The binder, an antibody Fv, covered a surface made mostly of loops on a sialate O-acetylesterase domain-containing protein from Eucalyptus grandis. At its centre lay a short, highly charged stretch of chain.

Target sequence: MVSRATAAVKSGGTIRALLWYQGESDTVVQADAEAYRTNMEKLIGDIRTDLNSPSLLIIQVALASGEGKFVDTVRSAQLGITLPNVKCVDAKGLDLKRDRLHLTTTSQVRLGSMLADAFLASR

Starting binder: VH: EVHLVESGGALVKPGGSLKLSCAASGFTKRIPIKSWVRQTPDKRLEWVATIRVKGGPEYYPDSVKGQFTISRDNAKNTLYLQMSSLKSEDTAMYYCSILTIEDETYWGQGTSVTVSS VL: DVLMTQTPLSLPVSLGDQASISCKSSQSLLSSGQNIYFEWYLQKPGQSPKLLVYKITERDSGVPDRFSGSGSGTDFTLKISRVEAEDLGTYYCFQGSKLLWAFGGGTKLEIK

Structure prediction before any mutation:
């Protein structure tokens, strides 16, 4: 299964940040991997518009793994986004389940800690 | 209870074809990976095909690449192995194997393929 | 392709003995980060193989603690601290770290 996780960090009913870990399926077809940056930048703009939050903090995770061979292409796109108030946390090297795609429970906890650190550093 | 039941094994002549099936039942957890593994008469184990259930590439060792094709029917919870141009060295017990999202491995009891003139 | 070489091919023991099985890979099994997908299986006569150990050291559910796996890189070992009758059979190592998965040739654990 494609790992798709988004989470909102809230305070007092206000969304303070959006945490984004997706892209494993975008590693299968070369065109999808090469389009990832453009598609993600559009998605960020659409989310900020829909939430009336033009500077909403987005914390993206660069992939630890992928379903296809273009993992590095998608990772480069994720690490390369320079939009304002968009940060990237790198999951490379975290421990994976035997399927070589999903993070272990321990690695999910580690990633959560890394995301929290990134959020706190942006306040 | 998890069951994997292989079928379709037969005696075939060299150059022949077979399609093996593996019916799975009793799963309550996701299964990201399914595989075929064969055991030759000398008891050696050889992995021969792997597929991700949710798409992605299929993988084969060079010994069977172009000869075997793995596929699945997720609605029927069934894994297939299409074998063509069979040779005597393809004689083996063929097992299906699954890996669950919780790192569990299950094997069926196998189906026997004999390639002999 | 990665070649997995097991030694010994046959390991006669008395019940209660310690047993040690070696598996060597032709290439280092290091993958991204610290993920090494190396496993041990036991096959008893008339049965399919069953997982004993995954990720080098992790025992599968229900596997007794007398089984321990160790190793790194290219050299891996399975130890059985006190062999019991239910431990007899053929042991196979397996690597899933490199693209083309491979089993070792097997080690038959049998009574002297």

No experiments stand behind this account: the structures and the binding outcomes are all predictions. Numbering is sequential along each chain. Binder residues carry HC (heavy chain) or LC (light chain), and residues without a prefix are the target's.

In the starting model, the antibody closed around the loop from L94 to H102. R98 formed a salt bridge with LC E39, D99 lay against HC P32 and HC I33, and R100 rested on LC Y37 and LC W101. Each mutant was made from the best design so far, called the parent sequence.

## Mutant 1: LC L99M

LC L99M put a more flexible side chain in CDR-L3, where the leucine had no stable contact with the target. Carrying it, the antibody was predicted to bind more strongly than the parent sequence, and the mutation was kept. The methionine made no stable contact either, so the interface offered no explanation.

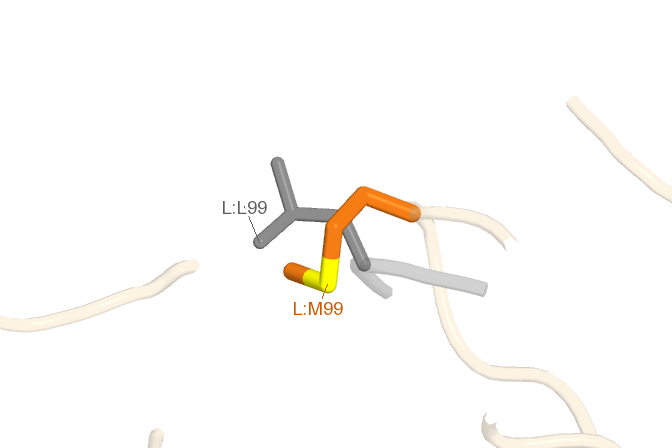
LC L99M, with the old side chain gray and the new one orange; target residues, blue in the close-ups, are too distant to appear here. Here and below, any dashes link polar atoms that lie close in one sampled model; a bond that most other predictions lack is treated as absent in the text.

## Mutant 2: LC G96F

LC G96F added a ring to a CDR-L3 glycine whose backbone hydrogen-bonded to R100. The mutation was computed to reduce affinity and was dropped. The phenylalanine kept that bond and lay against R98 and R100, but LC Y37 lost R98 and LC N35 lost its bond to the L96 backbone. The added bulk probably displaced its neighbours.

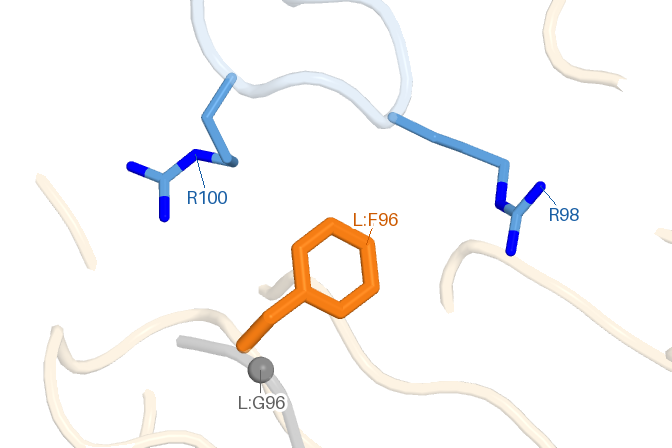
LC G96F beside target residues R98 and R100.

## Mutant 3: HC P57V/LC G33N

HC P57V replaced a CDR-H2 proline that grazed E67 and G68, and LC G33N a CDR-L1 glycine that grazed G93. The prediction was a better binder, and both were carried forward. The valine settled against V28, on a target helix, while the asparagine only brushed A64, G93 and L96. The new hydrophobic contact may have helped, but neither mutation was tested alone.

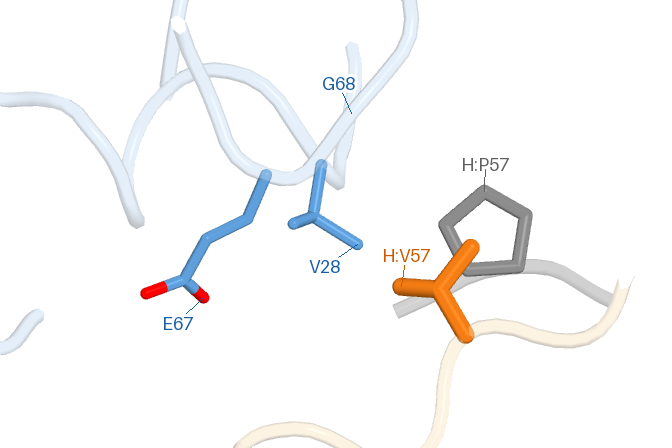
HC P57V with target residues V28, E67 and G68.

## Mutant 4: HC V57I/LC N35R

HC V57I enlarged the valine on V28, and LC N35R replaced a CDR-L1 asparagine bonded to the backbone of L94 and L96. With this pair, modelled binding was about the same, so the parent sequence stayed. The isoleucine shifted to E67, and the arginine bonded to the G93 backbone and leaned on D95. LC N33 took over the bond to L94, suggesting that gains and losses roughly cancelled.

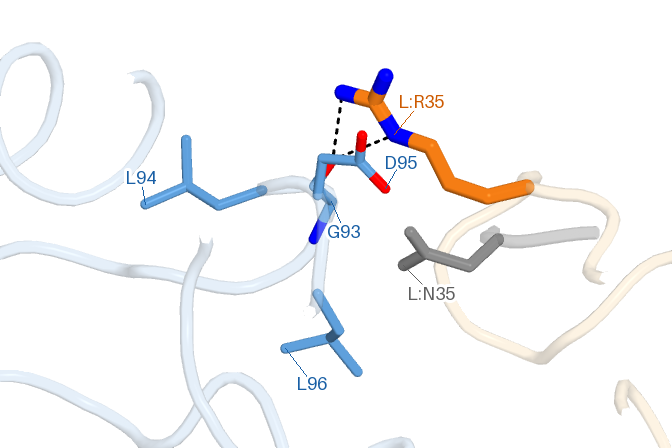
LC N35R alongside target residues G93 to L96.

## Mutant 5: HC Y59D/LC S32T

HC Y59D removed a CDR-H2 tyrosine hydrogen-bonded to the E67 backbone, and LC S32T altered a serine just within reach of K92. The pair was predicted to lower affinity and was discarded. The threonine remained marginal, the aspartate found no lasting partner, and HC R52 lost its bond to the D99 backbone. A short acid near E67 plausibly unsettled CDR-H2, though the two effects were not separated.

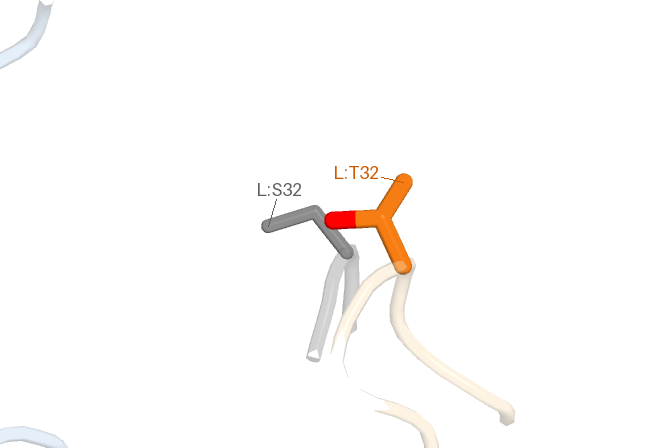
LC S32T, with no target residue near enough to be drawn.

## Mutant 6: HC E104D

HC E104D shortened a CDR-H3 glutamate that only skimmed R98. It came out as a neutral change in predicted binding and was not retained. The aspartate skimmed R98 too, and although HC I101 no longer lay against K97, the length of this peripheral acid seemed to matter little.

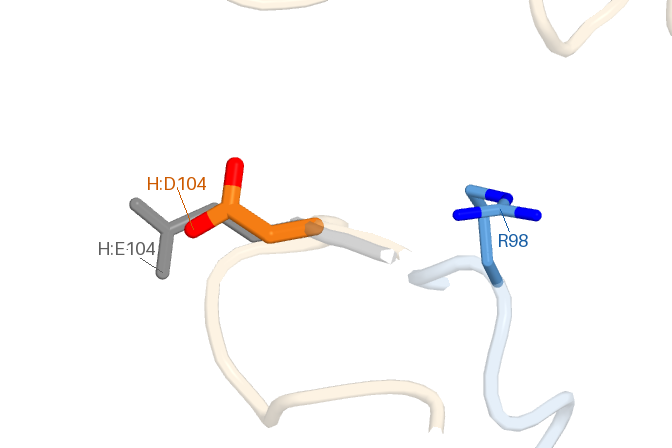
HC E104D near target residue R98.

## Mutant 7: HC R52E/HC K54L

HC R52E/HC K54L removed two positive side chains from CDR-H2. The arginine had lain against E67 and bonded to the D99 backbone, and the lysine had touched V2. Carrying both mutations, the antibody was expected to bind far more weakly, and they were rejected. It could not be placed reliably on the target. An acid between E67 and D99 would likely be repelled, though HC K54L may have contributed.

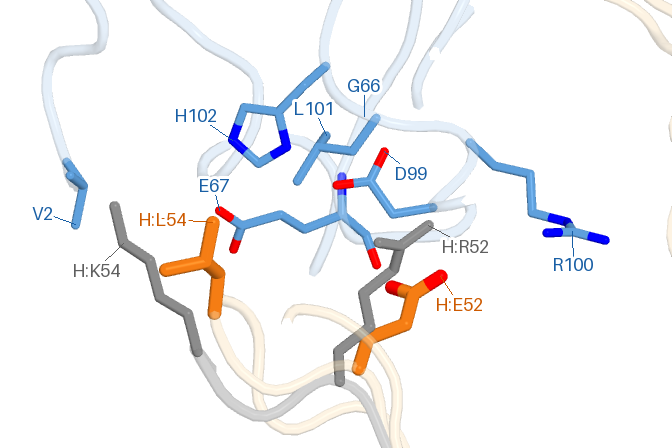
HC R52E/HC K54L laid onto the parent sequence's pose, with target residues including V2, E67 and D99.

## Mutant 8: HC G55S

HC G55S gave a side chain to a CDR-H2 glycine with no persistent target contact. The mutation was computed to enhance affinity and joined the parent sequence. The serine sat against E67 and hydrogen-bonded to it, while LC M99 now reached R100. The gain probably came from bringing an unused position into contact with E67.

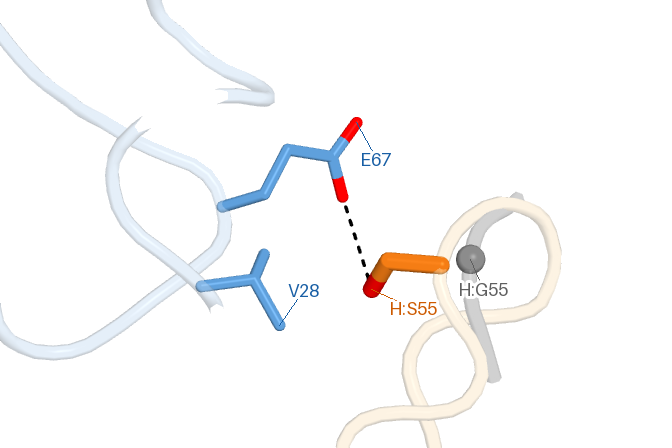
HC G55S with target residues V28 and E67.

## Mutant 9: HC R52T

HC R52T shortened the residue that spanned E67 and the D99 backbone. The model indicated a worse binder, and the arginine stayed. Threonine hydrogen-bonded to E67 but not to D99, and new contacts elsewhere, including a salt bridge from HC E102 to K97, did not compensate. The arginine's reach across two target loops appeared to be what counted.

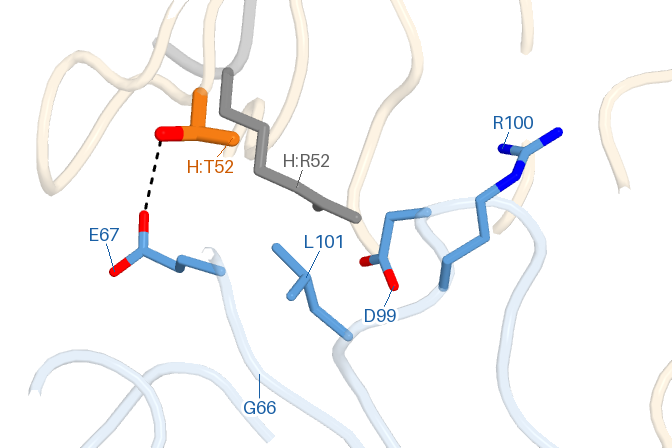
HC R52T among target residues including E67, D99 and L101.

## Mutant 10: HC R52H/HC D103Y

HC R52H changed the same arginine, and HC D103Y replaced a CDR-H3 aspartate that lay against K97 and R98 and hydrogen-bonded to R98 through both backbone and side chain. With these mutations, predicted binding was far weaker, and neither was kept. No dependable pose emerged. Histidine may have been too short and tyrosine too bulky, but their shares of the loss were unknown.

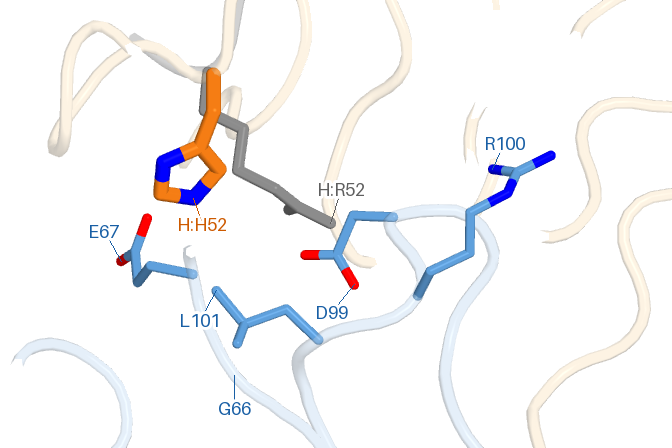
HC R52H laid onto the parent sequence's pose, with target residues including E67 and D99.

## Mutant 11: LC W101F

LC W101F trimmed the CDR-L3 ring on which R100 rested. The prediction was affinity-neutral, and the tryptophan was retained. Phenylalanine met R100 as well, suggesting that either aromatic face could support the arginine.

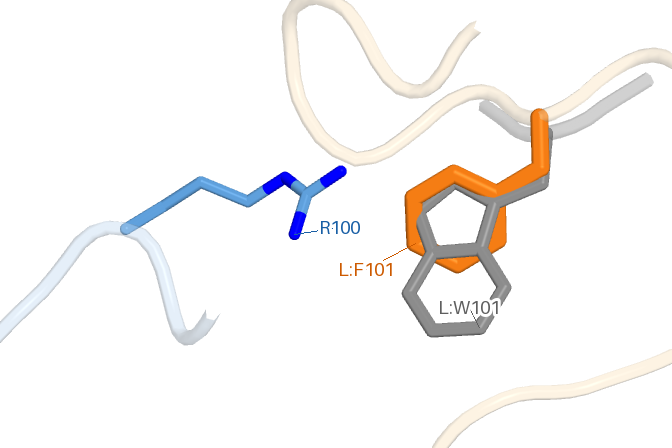
LC W101F against target residue R100.

## Mutant 12: HC I33K/LC Y37Q

HC I33K replaced the CDR-H1 isoleucine against D99, and LC Y37Q the CDR-L1 tyrosine against R100. This was modelled as a much worse binder and was set aside. Despite its complementary charge, the lysine left D99 and merely grazed R98. The glutamine stayed on R100, but LC M99 and LC W101 both lost it. Poorer packing around the loop was the likely cause, from either mutation or both.

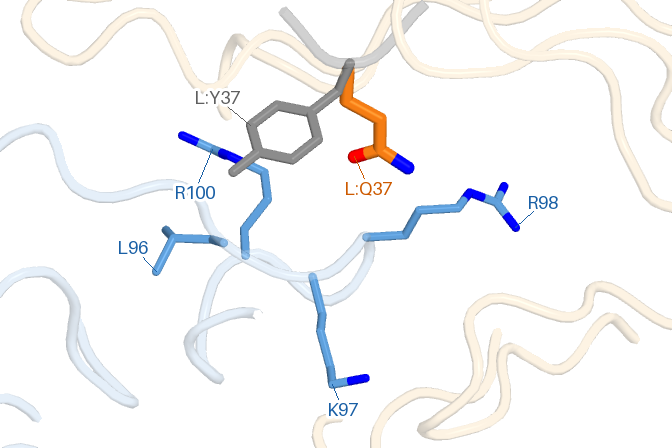
LC Y37Q with target residues L96, K97, R98 and R100.

## Mutant 13: HC D103L

HC D103L changed only the aspartate that gripped K97 and R98. Carrying it, the antibody was predicted to bind more weakly, so the parent sequence stood. Leucine touched K97 and D99 and kept its own backbone bond to R98, but its side chain could not bond to the R98 backbone. HC I101 also lost its bond to K97 and its contact with H102, so the aspartate probably helped hold CDR-H3 in register.

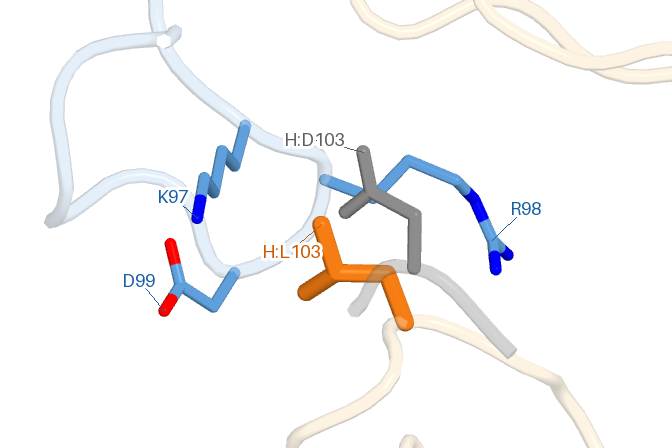
HC D103L beside target residues K97, R98 and D99.

## Mutant 14: HC S55R/LC F94W

HC S55R replaced the serine bonded to E67, and LC F94W enlarged a CDR-L3 ring at the fringe of R100. Computed affinity was essentially unchanged, and the pair was not adopted. The arginine lay along V28 and E67 and bonded to the S25 backbone, perhaps trading one hydrogen bond for another. The new tryptophan stayed peripheral, while LC W101 lost contact with R100.

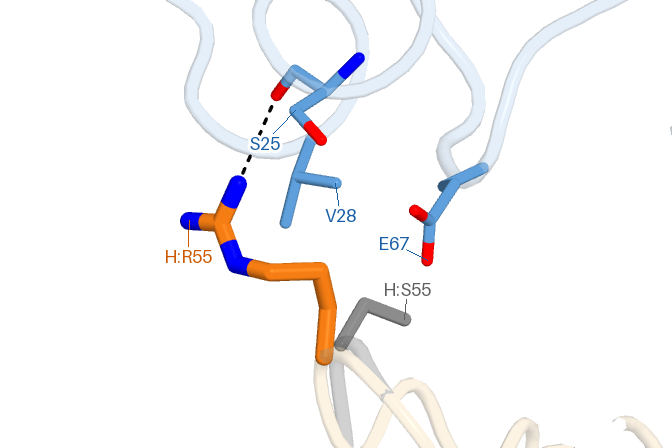
HC S55R with target residues S25, V28 and E67.

## Mutant 15: HC K54E/HC T105E

HC K54E reversed the charge of a lysine that now only brushed E67, and HC T105E replaced a CDR-H3 threonine hydrogen-bonded to R98. A better binder was predicted, and both were carried forward. HC E105 formed a salt bridge with R98, whereas HC E54 had no stable contact. HC R30 also gained a bond to H102, HC R52 reached L101, and HC V57 met E67. The salt bridge was a plausible cause, but no mutant isolated it.

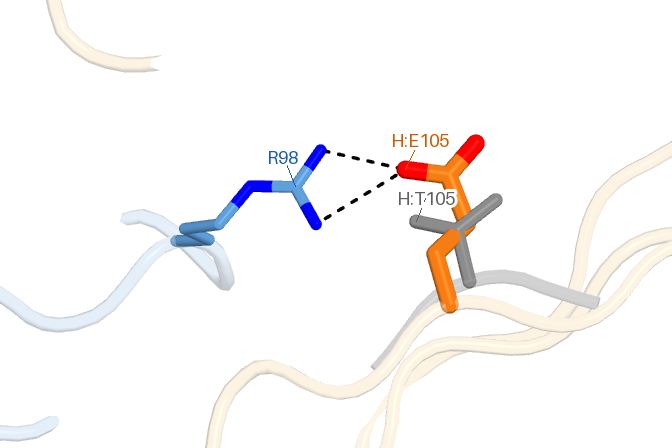
HC T105E and target residue R98.

## Mutant 16: HC I33P

HC I33P put proline in place of the isoleucine against D99. With it, the antibody was expected to bind far more weakly, and the mutation was dropped. Proline still touched D99, but HC S55 lost its bond to E67, HC V57 left E67, and HC I101 no longer lay against K97. As with the lysine tried here, losses appeared elsewhere, so the isoleucine may have supported the surrounding loops.

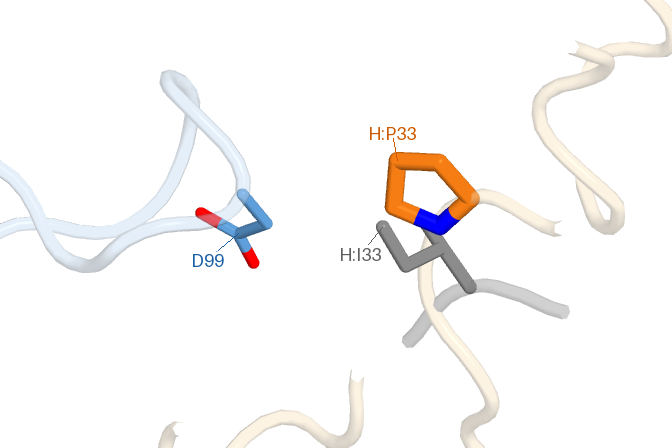
HC I33P next to target residue D99.

## The best design and what the target wants

The best design was mutant 15, which carried HC K54E/G55S/P57V/T105E and LC G33N/L99M. It was predicted to bind far better than the starting antibody, with a confidently modelled interface.

Final binder: VH: EVHLVESGGALVKPGGSLKLSCAASGFTKRIPIKSWVRQTPDKRLEWVATIRVESGVEYYPDSVKGQFTISRDNAKNTLYLQMSSLKSEDTAMYYCSILTIEDEEYWGQGTSVTVSS VL: DVLMTQTPLSLPVSLGDQASISCKSSQSLLSSNQNIYFEWYLQKPGQSPKLLVYKITERDSGVPDRFSGSGSGTDFTLKISRVEAEDLGTYYCFQGSKMLWAFGGGTKLEIK

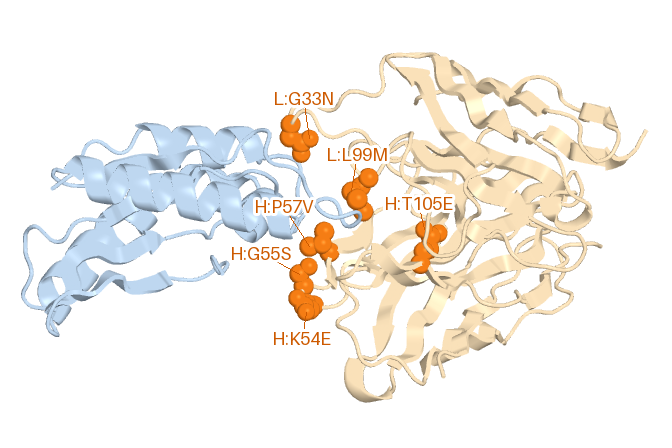
The whole final complex, with the target pale blue, the binder pale orange and the side chains that differ from the start as orange spheres.

The predictions favored a binder that held the charged loop by both its side chains and its backbone. Around R98 that meant acids: LC E39 and HC E105 for salt bridges, and HC D103 for hydrogen bonds. D99 sat against the nonpolar HC P32, HC I33 and HC L99. R100 lay on LC Y37, LC M99 and an aromatic ring at LC 101, either tryptophan or phenylalanine. LC K55 paired with D95, though it was never varied.

Toward E67, the predictions favored arginine at HC 52 to bridge to the D99 backbone, a hydrogen-bonding side chain at HC 55 and, on the evidence of paired mutations, valine or isoleucine at HC 57 and tyrosine at HC 59. They weighed against shortening HC R52, putting a hydrophobic residue at HC 103, adding a bulky ring at LC G96, or exchanging HC I33 for proline and possibly lysine.